# Minibinder design against a fungal nucleoside diphosphate kinase

The target is a nucleoside diphosphate kinase from the leotiomyceta fungi, an enzyme that transfers phosphate groups between nucleotides.

Target sequence: MADEQTFIAIKPDGVQRGLVGPIISRFEQRGYKLVAIKLTKPGAEHLKEHYADLKDKPFFAGLVEYMNSGPICAMVWQGRDAVKTGRTLLGATNPLVSAPGTIRGDFAIDVGRNVCHGSDSVENAKKEIALWFKAGEVVDWASENAKWIYEKP

The binder is a helical miniprotein of 89 residues, with this starting sequence: ERERRRERERRIRQFLSTFATVGEELGKSEDWIMAVIYSFRKGRAPLREILRETAREFGVESPIEELDEETLRRYLYSLVERLAAAFGQ

Predicted structure:
Amino acid sequence: MADEQTFIAIKPDGVQRGLVGPIISRFEQRGYKLVAIKLTKPGAEHLKEHYADLKDKPFFAGLVEYMNSGPICAMVWQGRDAVKTGRTLLGATNPLVSAPGTIRGDFAIDVGRNVCHGSDSVENAKKEIALWFKAGEVVDWASENAKWIYEKP
Amino acid sequence: ERERRRERERRIRQFLSTFATVGEELGKSEDWIMAVIYSFRKGRAPLREILRETAREFGVESPIEELDEETLRRYLYSLVERLAAAFGQ
Repeated sequence: MADEQTFIAIKPDGVQRGLVGPIISRFEQRGYKLVAIKLTKPGAEHLKEHYADLKDKPFFAGLVEYMNSGPICAMVWQGRDAVKTGRTLLGATNPLVSAPGTIRGDFAIDVGRNVCHGSDSVENAKKEIALWFKAGEVVDWASENAKWIYEKP
Repeated sequence: ERERRRERERRIRQFLSTFATVGEELGKSEDWIMAVIYSFRKGRAPLREILRETAREFGVESPIEELDEETLRRYLYSLVERLAAAFGQ
């Protein structure tokens, strides 16, 4: 469905490296619609909720600490197959085996500095969007170029 | 001295890169993979705990509880080889 949404975050390393613009461009050039964006320091409690499935693991604190080390650019992108294709646009978790043309393949080297996060399922995308954005912060708008991206809406 | 430090860092980078690649091939979530990587670099979890969880999640038999700290660090690098061998890497 062209109404599918995914959550994409630019991690603190991606923000520090000035990659917000280039990453936005990759999603727009693919044909996805930006429906929410914020630069935020969400805080440790917010991040603990985002990563709640891992809270009992011995490596949980390190994850929260890294993601809390600087601003995060949180985004919602909308379009057909946004969740799966969104992660394809990001590339593999290890940037050194990410294909050229992907965000990580073009912009990242070290696995601990892999720039970005994307939802792994439609169900998790809904949960993540609701956690990071209030109602009304996800904008309902119609793109004038949809007929040039989709043959049949 | 400096050469030992550079070689040690090179081995750590290789471990973390291989860990991420193999973990993804095995279907482990990216969040889980990145949690281990960030914790390893931050020193926020004991090495033994990280290796135990890694061995458990990948189904690799592990003598980790029996090893002292120096031997455990050497085991870290061999775990990468065992993971790669399991997938014909």

On the target, one side of the site is formed by the loop from Lys57 to Phe59 and the helical residues Tyr51, Leu54, Leu63, Glu65 and Tyr66. The other side consists largely of loops carrying Thr93, Asn94, Val111 and Asn114. Lys11, Arg87, Arg104, His117 and Glu128 add further charged and polar groups.

The starting binder lays its second helix across this site, with its first helix beside the target's Thr93 and Asn94 and its third beside the Phe59 loop. All structures and binding effects described here are computed, not measured. Each design makes one change to the template, meaning the best design so far, and is compared with it.

## 1. Leucine in place of Glu49

With leucine in place of Glu49 in the binder's third helix, the design ranks about the same as the starting sequence, which remains the template. The glutamate rests against the target's Pro58, whereas the leucine finds no lasting partner.

Elsewhere, the binder's Pro46 and Phe87 pick up contact with Pro58, and Phe87 also reaches the target's Phe59. The binder's Arg44 stops packing against the target's Gly62 and Glu65, and its Glu30 loses a salt bridge to the target's Arg87. These gains and losses may roughly cancel.

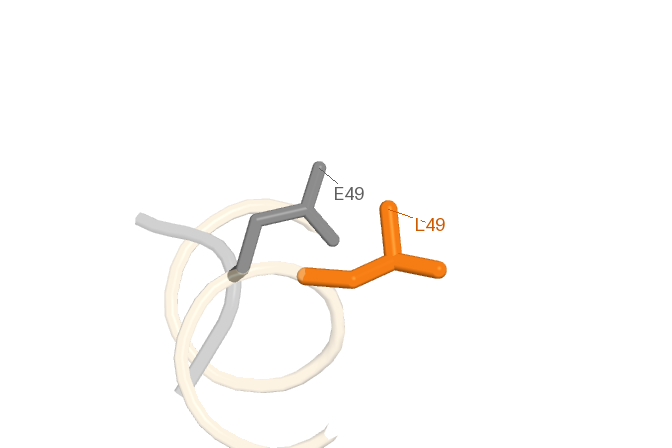
Leucine (orange) in place of Glu49 (gray), with the old binder laid onto the new pose and no target residue (otherwise blue) near enough to draw. Each close-up shows one of several predicted models, with close polar atoms joined by dashes; the description keeps to bonds found in a majority of the models.

## 2. Threonine in place of Arg44

Threonine in place of Arg44, at the start of the binder's third helix, comes out ahead in the prediction. The arginine lies against the target's Gly62 and forms a salt bridge with Glu65, while the shorter threonine makes no persistent contact. The binder's Lys42 now pairs with Glu65, and the bridge from the binder's Glu30 to the target's Arg87 is lost.

One interpretation is that Lys42 can satisfy the acidic side chain alone, making a second long, positive residue nearby unnecessary. This design becomes the template.

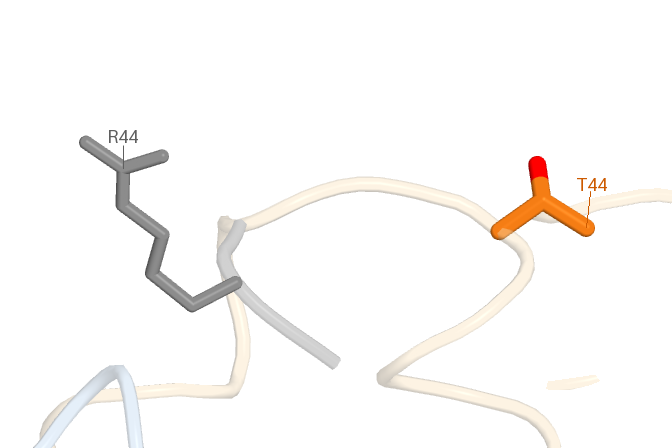
Threonine in place of Arg44, with the old binder overlaid on the new pose and no target residue close enough to show.

## 3. Arginine in place of Tyr38

Arginine in place of Tyr38, in the binder's second helix, ranks far worse, and the change is dropped. The tyrosine hydrogen-bonds to the target's Lys11 and fits against Leu63, Tyr66 and Gly112. With arginine, the binder cannot be placed reliably, so its new contacts are unknown. A likely difficulty is that arginine gives up the aromatic ring while bringing positive charge toward a lysine.

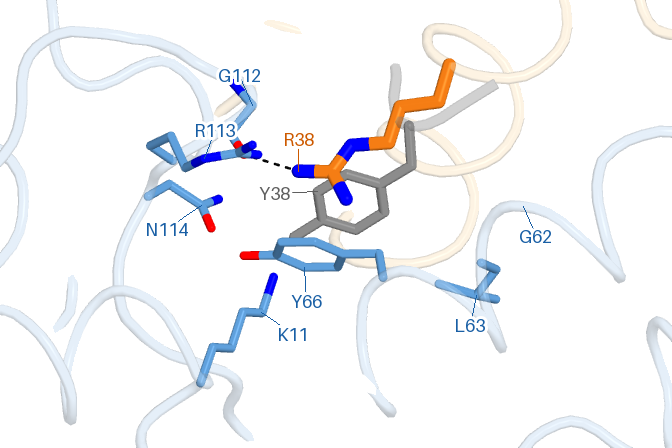
Arginine in place of Tyr38, with target residues including Lys11, Leu63, Tyr66 and Gly112.

## 4. Valine in place of Ser17

Predicted affinity decreases with valine in place of Ser17, in the binder's first helix. The serine's backbone hydrogen-bonds to the target's Asn94. Valine only packs against that residue, and the hydrogen bond from the binder's Thr21 to Asn94 also disappears. The binder's Met34 shifts from the target's Val111 to Gly112.

A branched, nonpolar side chain may be a poor neighbour for this polar loop. The template keeps serine.

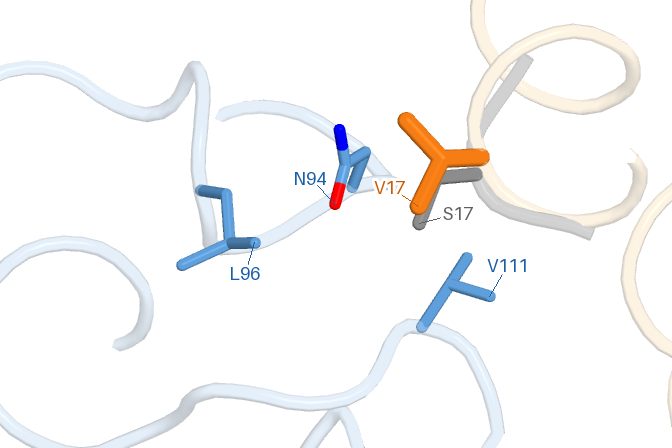
Valine in place of Ser17, beside the target's Asn94, Leu96 and Val111.

## 5. Leucine in place of Ser17

Leucine in place of the binder's Ser17 comes out behind in the prediction and is not kept. It preserves the backbone hydrogen bond to the target's Asn94 and adds packing against Asn94 and Leu96. Lost hydrogen bonds therefore cannot explain both this result and the valine one. Taken together, they suggest that the position suits a small, polar residue better than a larger hydrophobic one.

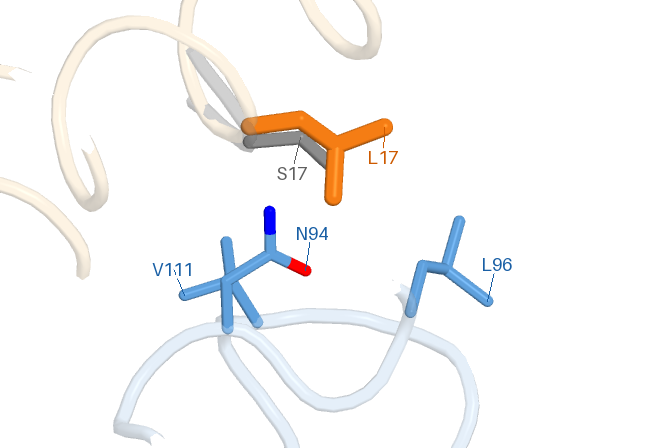
Leucine in place of Ser17, beside the target's Asn94, Leu96 and Val111.

## 6. Glycine in place of Glu66

Glycine in place of Glu66, in a binder loop, is expected to enhance affinity. Neither residue has a stable contact with the target, so the interface does not explain the gain. Glycine can adopt backbone angles that are unfavorable for other residues and might ease the loop's turn, but this is conjecture. The design becomes the template, carrying both Thr44 and Gly66.

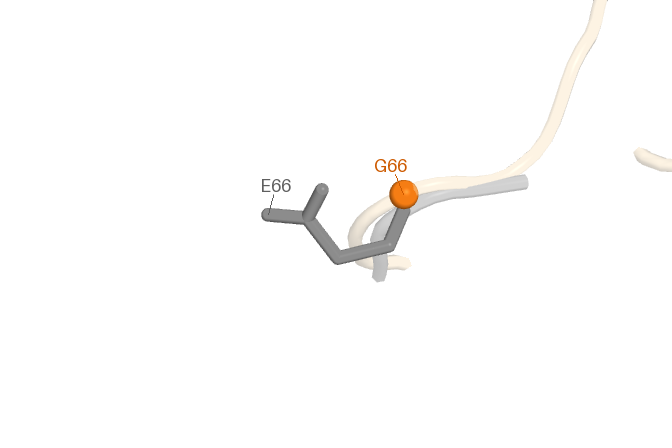
Glycine in place of the binder's Glu66, with no target residue near enough to draw.

## 7. Proline in place of Asp31

The design with proline in place of Asp31, early in the binder's second helix, ranks far worse and is set aside. The aspartate sits against the target's Tyr51, close to the similarly charged Glu128. Removing that charge might seem helpful, yet the proline design yields no dependable model of the complex. Proline restricts the backbone and lacks a polar side chain, and either property could matter here.

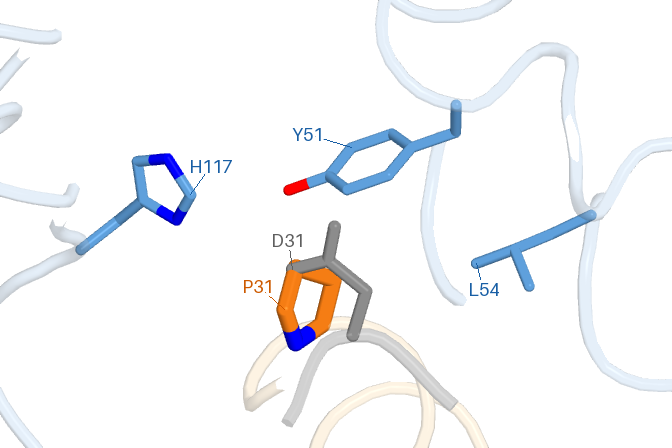
Proline in place of Asp31, with the target's Tyr51, Leu54 and His117.

## 8. Aspartate in place of Glu53

Aspartate in place of Glu53, in the binder's third helix, leaves predicted affinity essentially unchanged. Both acids form a salt bridge with the target's Lys57 and touch Phe59, and the aspartate also packs against Lys57. The binder's Ala45 gains contact with the target's Pro58, while its Met34 leaves the target's Val111.

The charge pairing appears to tolerate a shorter side chain. With nothing gained, the template retains glutamate.

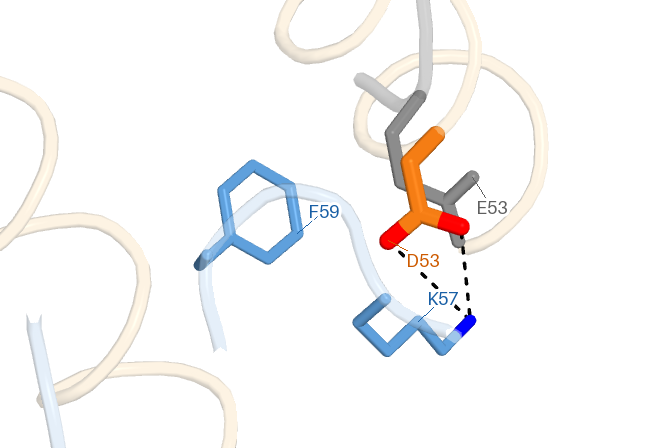
Aspartate in place of Glu53, next to the target's Lys57 and Phe59.

## 9. Phenylalanine in place of Ile50

Phenylalanine in place of Ile50, in the binder's third helix, is expected to reduce affinity. Both side chains lean on the target's Phe59, and the only addition is a contact between the binder's Met34 and the target's Thr93. The contacts offer no clear cause, though a bulky, rigid ring may fit less easily among the other binder residues around Phe59. Isoleucine stays.

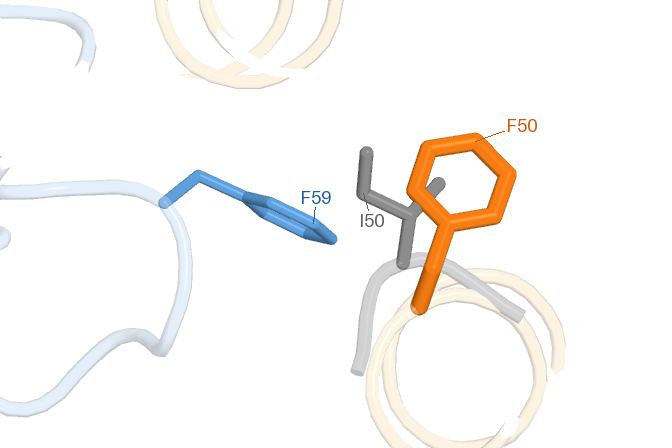
Phenylalanine in place of Ile50, next to the target's Phe59.

## 10. Tryptophan in place of Glu49

With tryptophan in place of the binder's Glu49, the design ranks worse and is not carried forward. Like leucine at this position, tryptophan gives up contact with the target's Pro58, while the binder's Phe87 meets Pro58 and Phe59. Here, however, the binder's Ile50 also loses Phe59, and its Ser17 and Thr21 lose their hydrogen bonds to the target's Asn94. The binder's Met34 gains contact with the target's Thr93.

Since leucine is tolerated in the starting sequence, the cost probably comes less from removing glutamate than from the large ring altering how the binder sits.

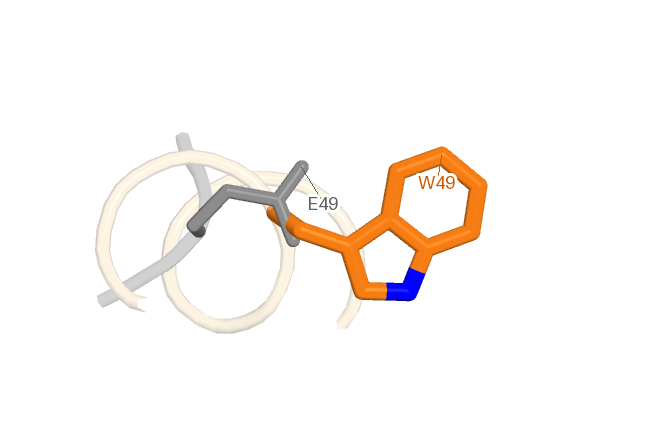
Tryptophan in place of Glu49, with the old binder superimposed on the new pose and no target residue within drawing range.

## 11. Valine in place of Ile37

Valine in place of Ile37, in the binder's second helix, comes out level in the prediction. Although one carbon smaller, it still meets the target's Val111, which suggests that either branched hydrophobic residue can cover this patch. Elsewhere, the binder's Met34 gains the target's Thr93 as a partner, and its Ile50 loses the target's Phe59. The template is unchanged.

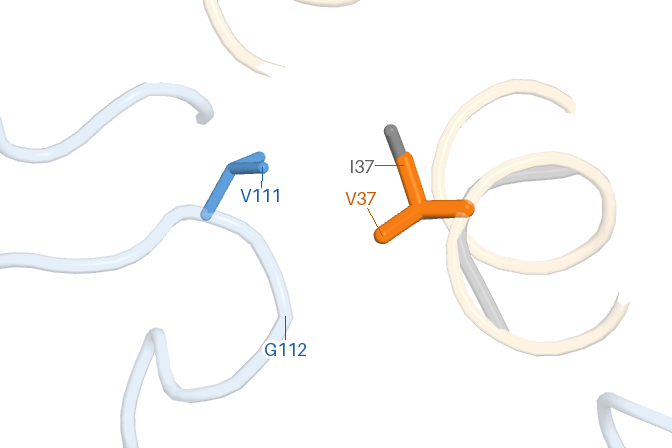
Valine in place of Ile37, with the target's Val111 and Gly112.

## 12. Arginine in place of Lys42

Predicted affinity holds about steady with arginine in place of Lys42, in the loop between the binder's second and third helices. Arginine maintains the salt bridge to the target's Glu65 and adds contact with Gly62. Positive charge seems to be the useful feature, and either residue supplies it. Lysine remains in the template.

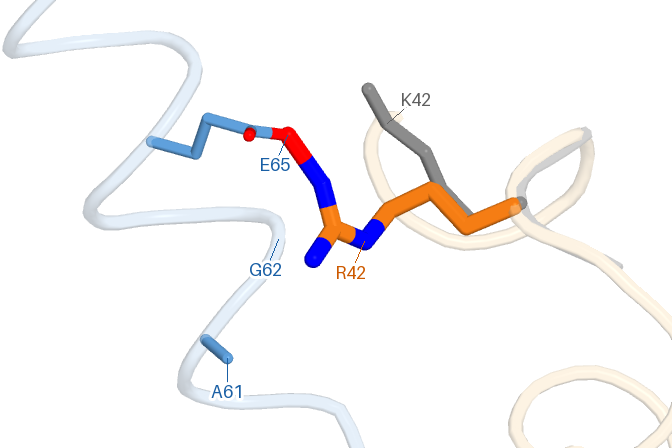
Arginine in place of Lys42, near the target's Ala61, Gly62 and Glu65.

## 13. Methionine in place of Asp31

Methionine in place of the binder's Asp31 comes out far behind in the prediction and is discarded. It keeps contact with the target's Tyr51, reaches His50 and His117, and removes the negative charge near Glu128. These contacts look favorable and do not account for the result. Considered alongside proline, the outcome suggests that a short, polar side chain matters here, perhaps because aspartate can stabilize the first turn of a helix.

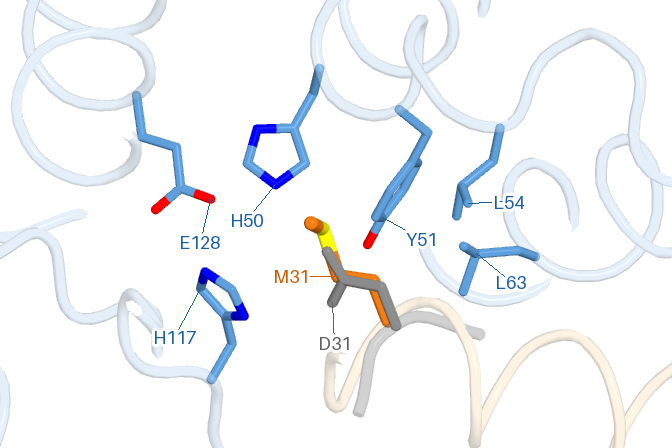
Methionine in place of Asp31, with target residues including His50, Tyr51, His117 and Glu128.

## 14. Methionine in place of Ala20

Predicted affinity decreases sharply with methionine in place of Ala20, in the binder's first helix. Alanine only grazes the target's Thr93, Asn94 and Val111, whereas methionine presses against them. The binder's Ser17 gains a hydrogen bond to Asn94, but its Met34 moves from Val111 to Thr93 and its Ile50 loses the target's Phe59.

The longer side chain probably crowds a space that alanine already fits, disturbing the packing elsewhere. The template keeps alanine.

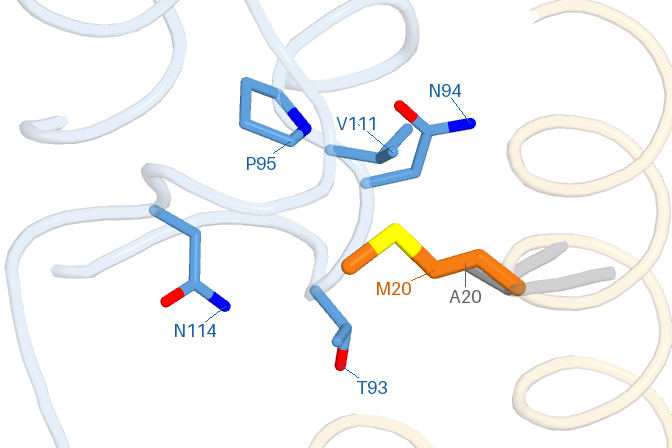
Methionine in place of Ala20, with target residues including Thr93, Asn94 and Val111.

## 15. Glutamine in place of Trp32

Glutamine in place of Trp32, in the binder's second helix, is expected to reduce affinity greatly. Tryptophan spans the target's Leu54 and Phe59, while glutamine reaches only Leu54. The binder's Met34 gains contact with the target's Thr93. A smaller, polar amide presumably cannot cover this hydrophobic surface as the broad indole ring does, and tryptophan is retained.

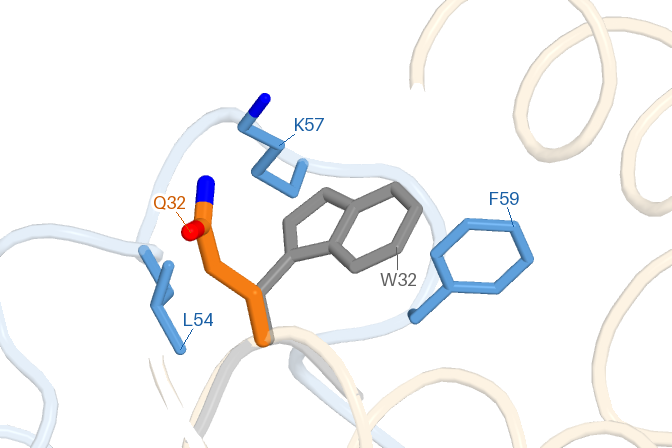
Glutamine in place of Trp32, with the target's Leu54, Lys57 and Phe59.

## 16. Phenylalanine in place of Asp31

Phenylalanine in place of the binder's Asp31 ranks far worse, leaving the template as it is. The aspartate lies against the target's Tyr51, but the phenylalanine complex is too uncertain for its contacts to be read. Proline, methionine and phenylalanine differ widely in shape, so their shared result may reflect the loss of aspartate's charge or polarity.

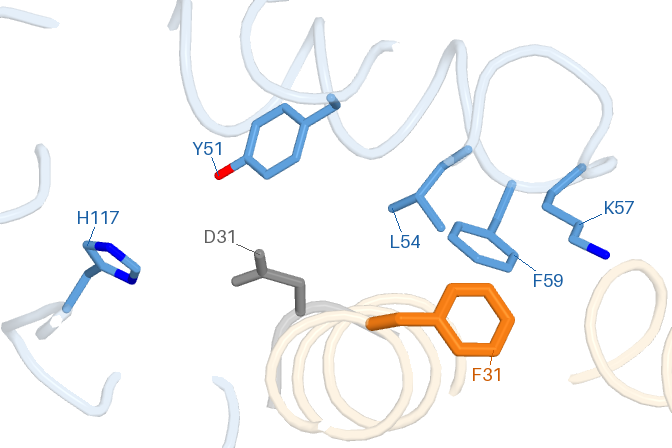
Phenylalanine in place of Asp31, with target residues including Tyr51, Leu54, Phe59 and His117.

## The final design and what the target favors

The best design overall is design 6, with threonine in place of Arg44 and glycine in place of Glu66. It ranks far better than the start and its interface is predicted with confidence, although neither new residue keeps steady contact with the target.

Final sequence: ERERRRERERRIRQFLSTFATVGEELGKSEDWIMAVIYSFRKGTAPLREILRETAREFGVESPIEGLDEETLRRYLYSLVERLAAAFGQ

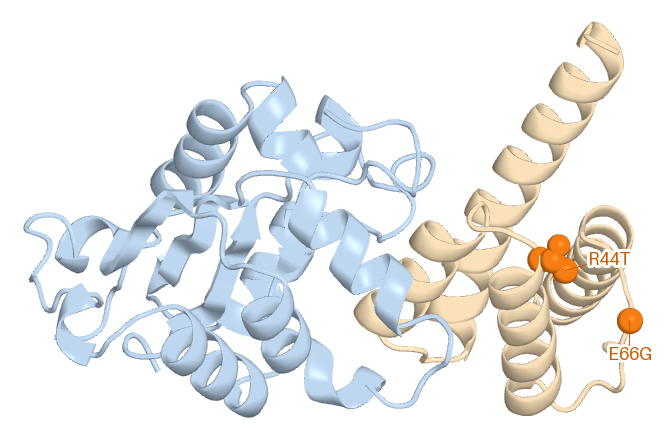
The final complex, with the target in pale blue, the binder in pale orange and the side chains that differ from the start as orange spheres.

The predictions favor an interface carried by the binder's second helix. Trp32 supplies a broad ring for the target's Leu54 and Phe59, and Tyr38 combines aromatic packing with a hydrogen bond to the target's Lys11. Aspartate is favored at binder position 31 despite the like charge nearby, and either isoleucine or valine serves at 37. The binder's Met34, Ala35 and Val36 add nonpolar packing, while its Thr21, Glu24, Glu30 and Ser39 add hydrogen bonds, though no design tests these positions.

Around this core, the predictions favor small binder residues facing the target's Asn94 loop, with serine at 17 and alanine at 20. They also favor a positive residue at 42 for the target's Glu65, an acid at 53 for its Lys57, and isoleucine at 50 against its Phe59. Threonine at binder position 44 and glycine at 66 appear to help indirectly.

The changes predicted to weaken binding, and so the ones to avoid, are larger hydrophobic residues at binder positions 17, 20 and 50, tryptophan at 49, nonpolar residues at 31, and polar or charged replacements for the rings at 32 and 38.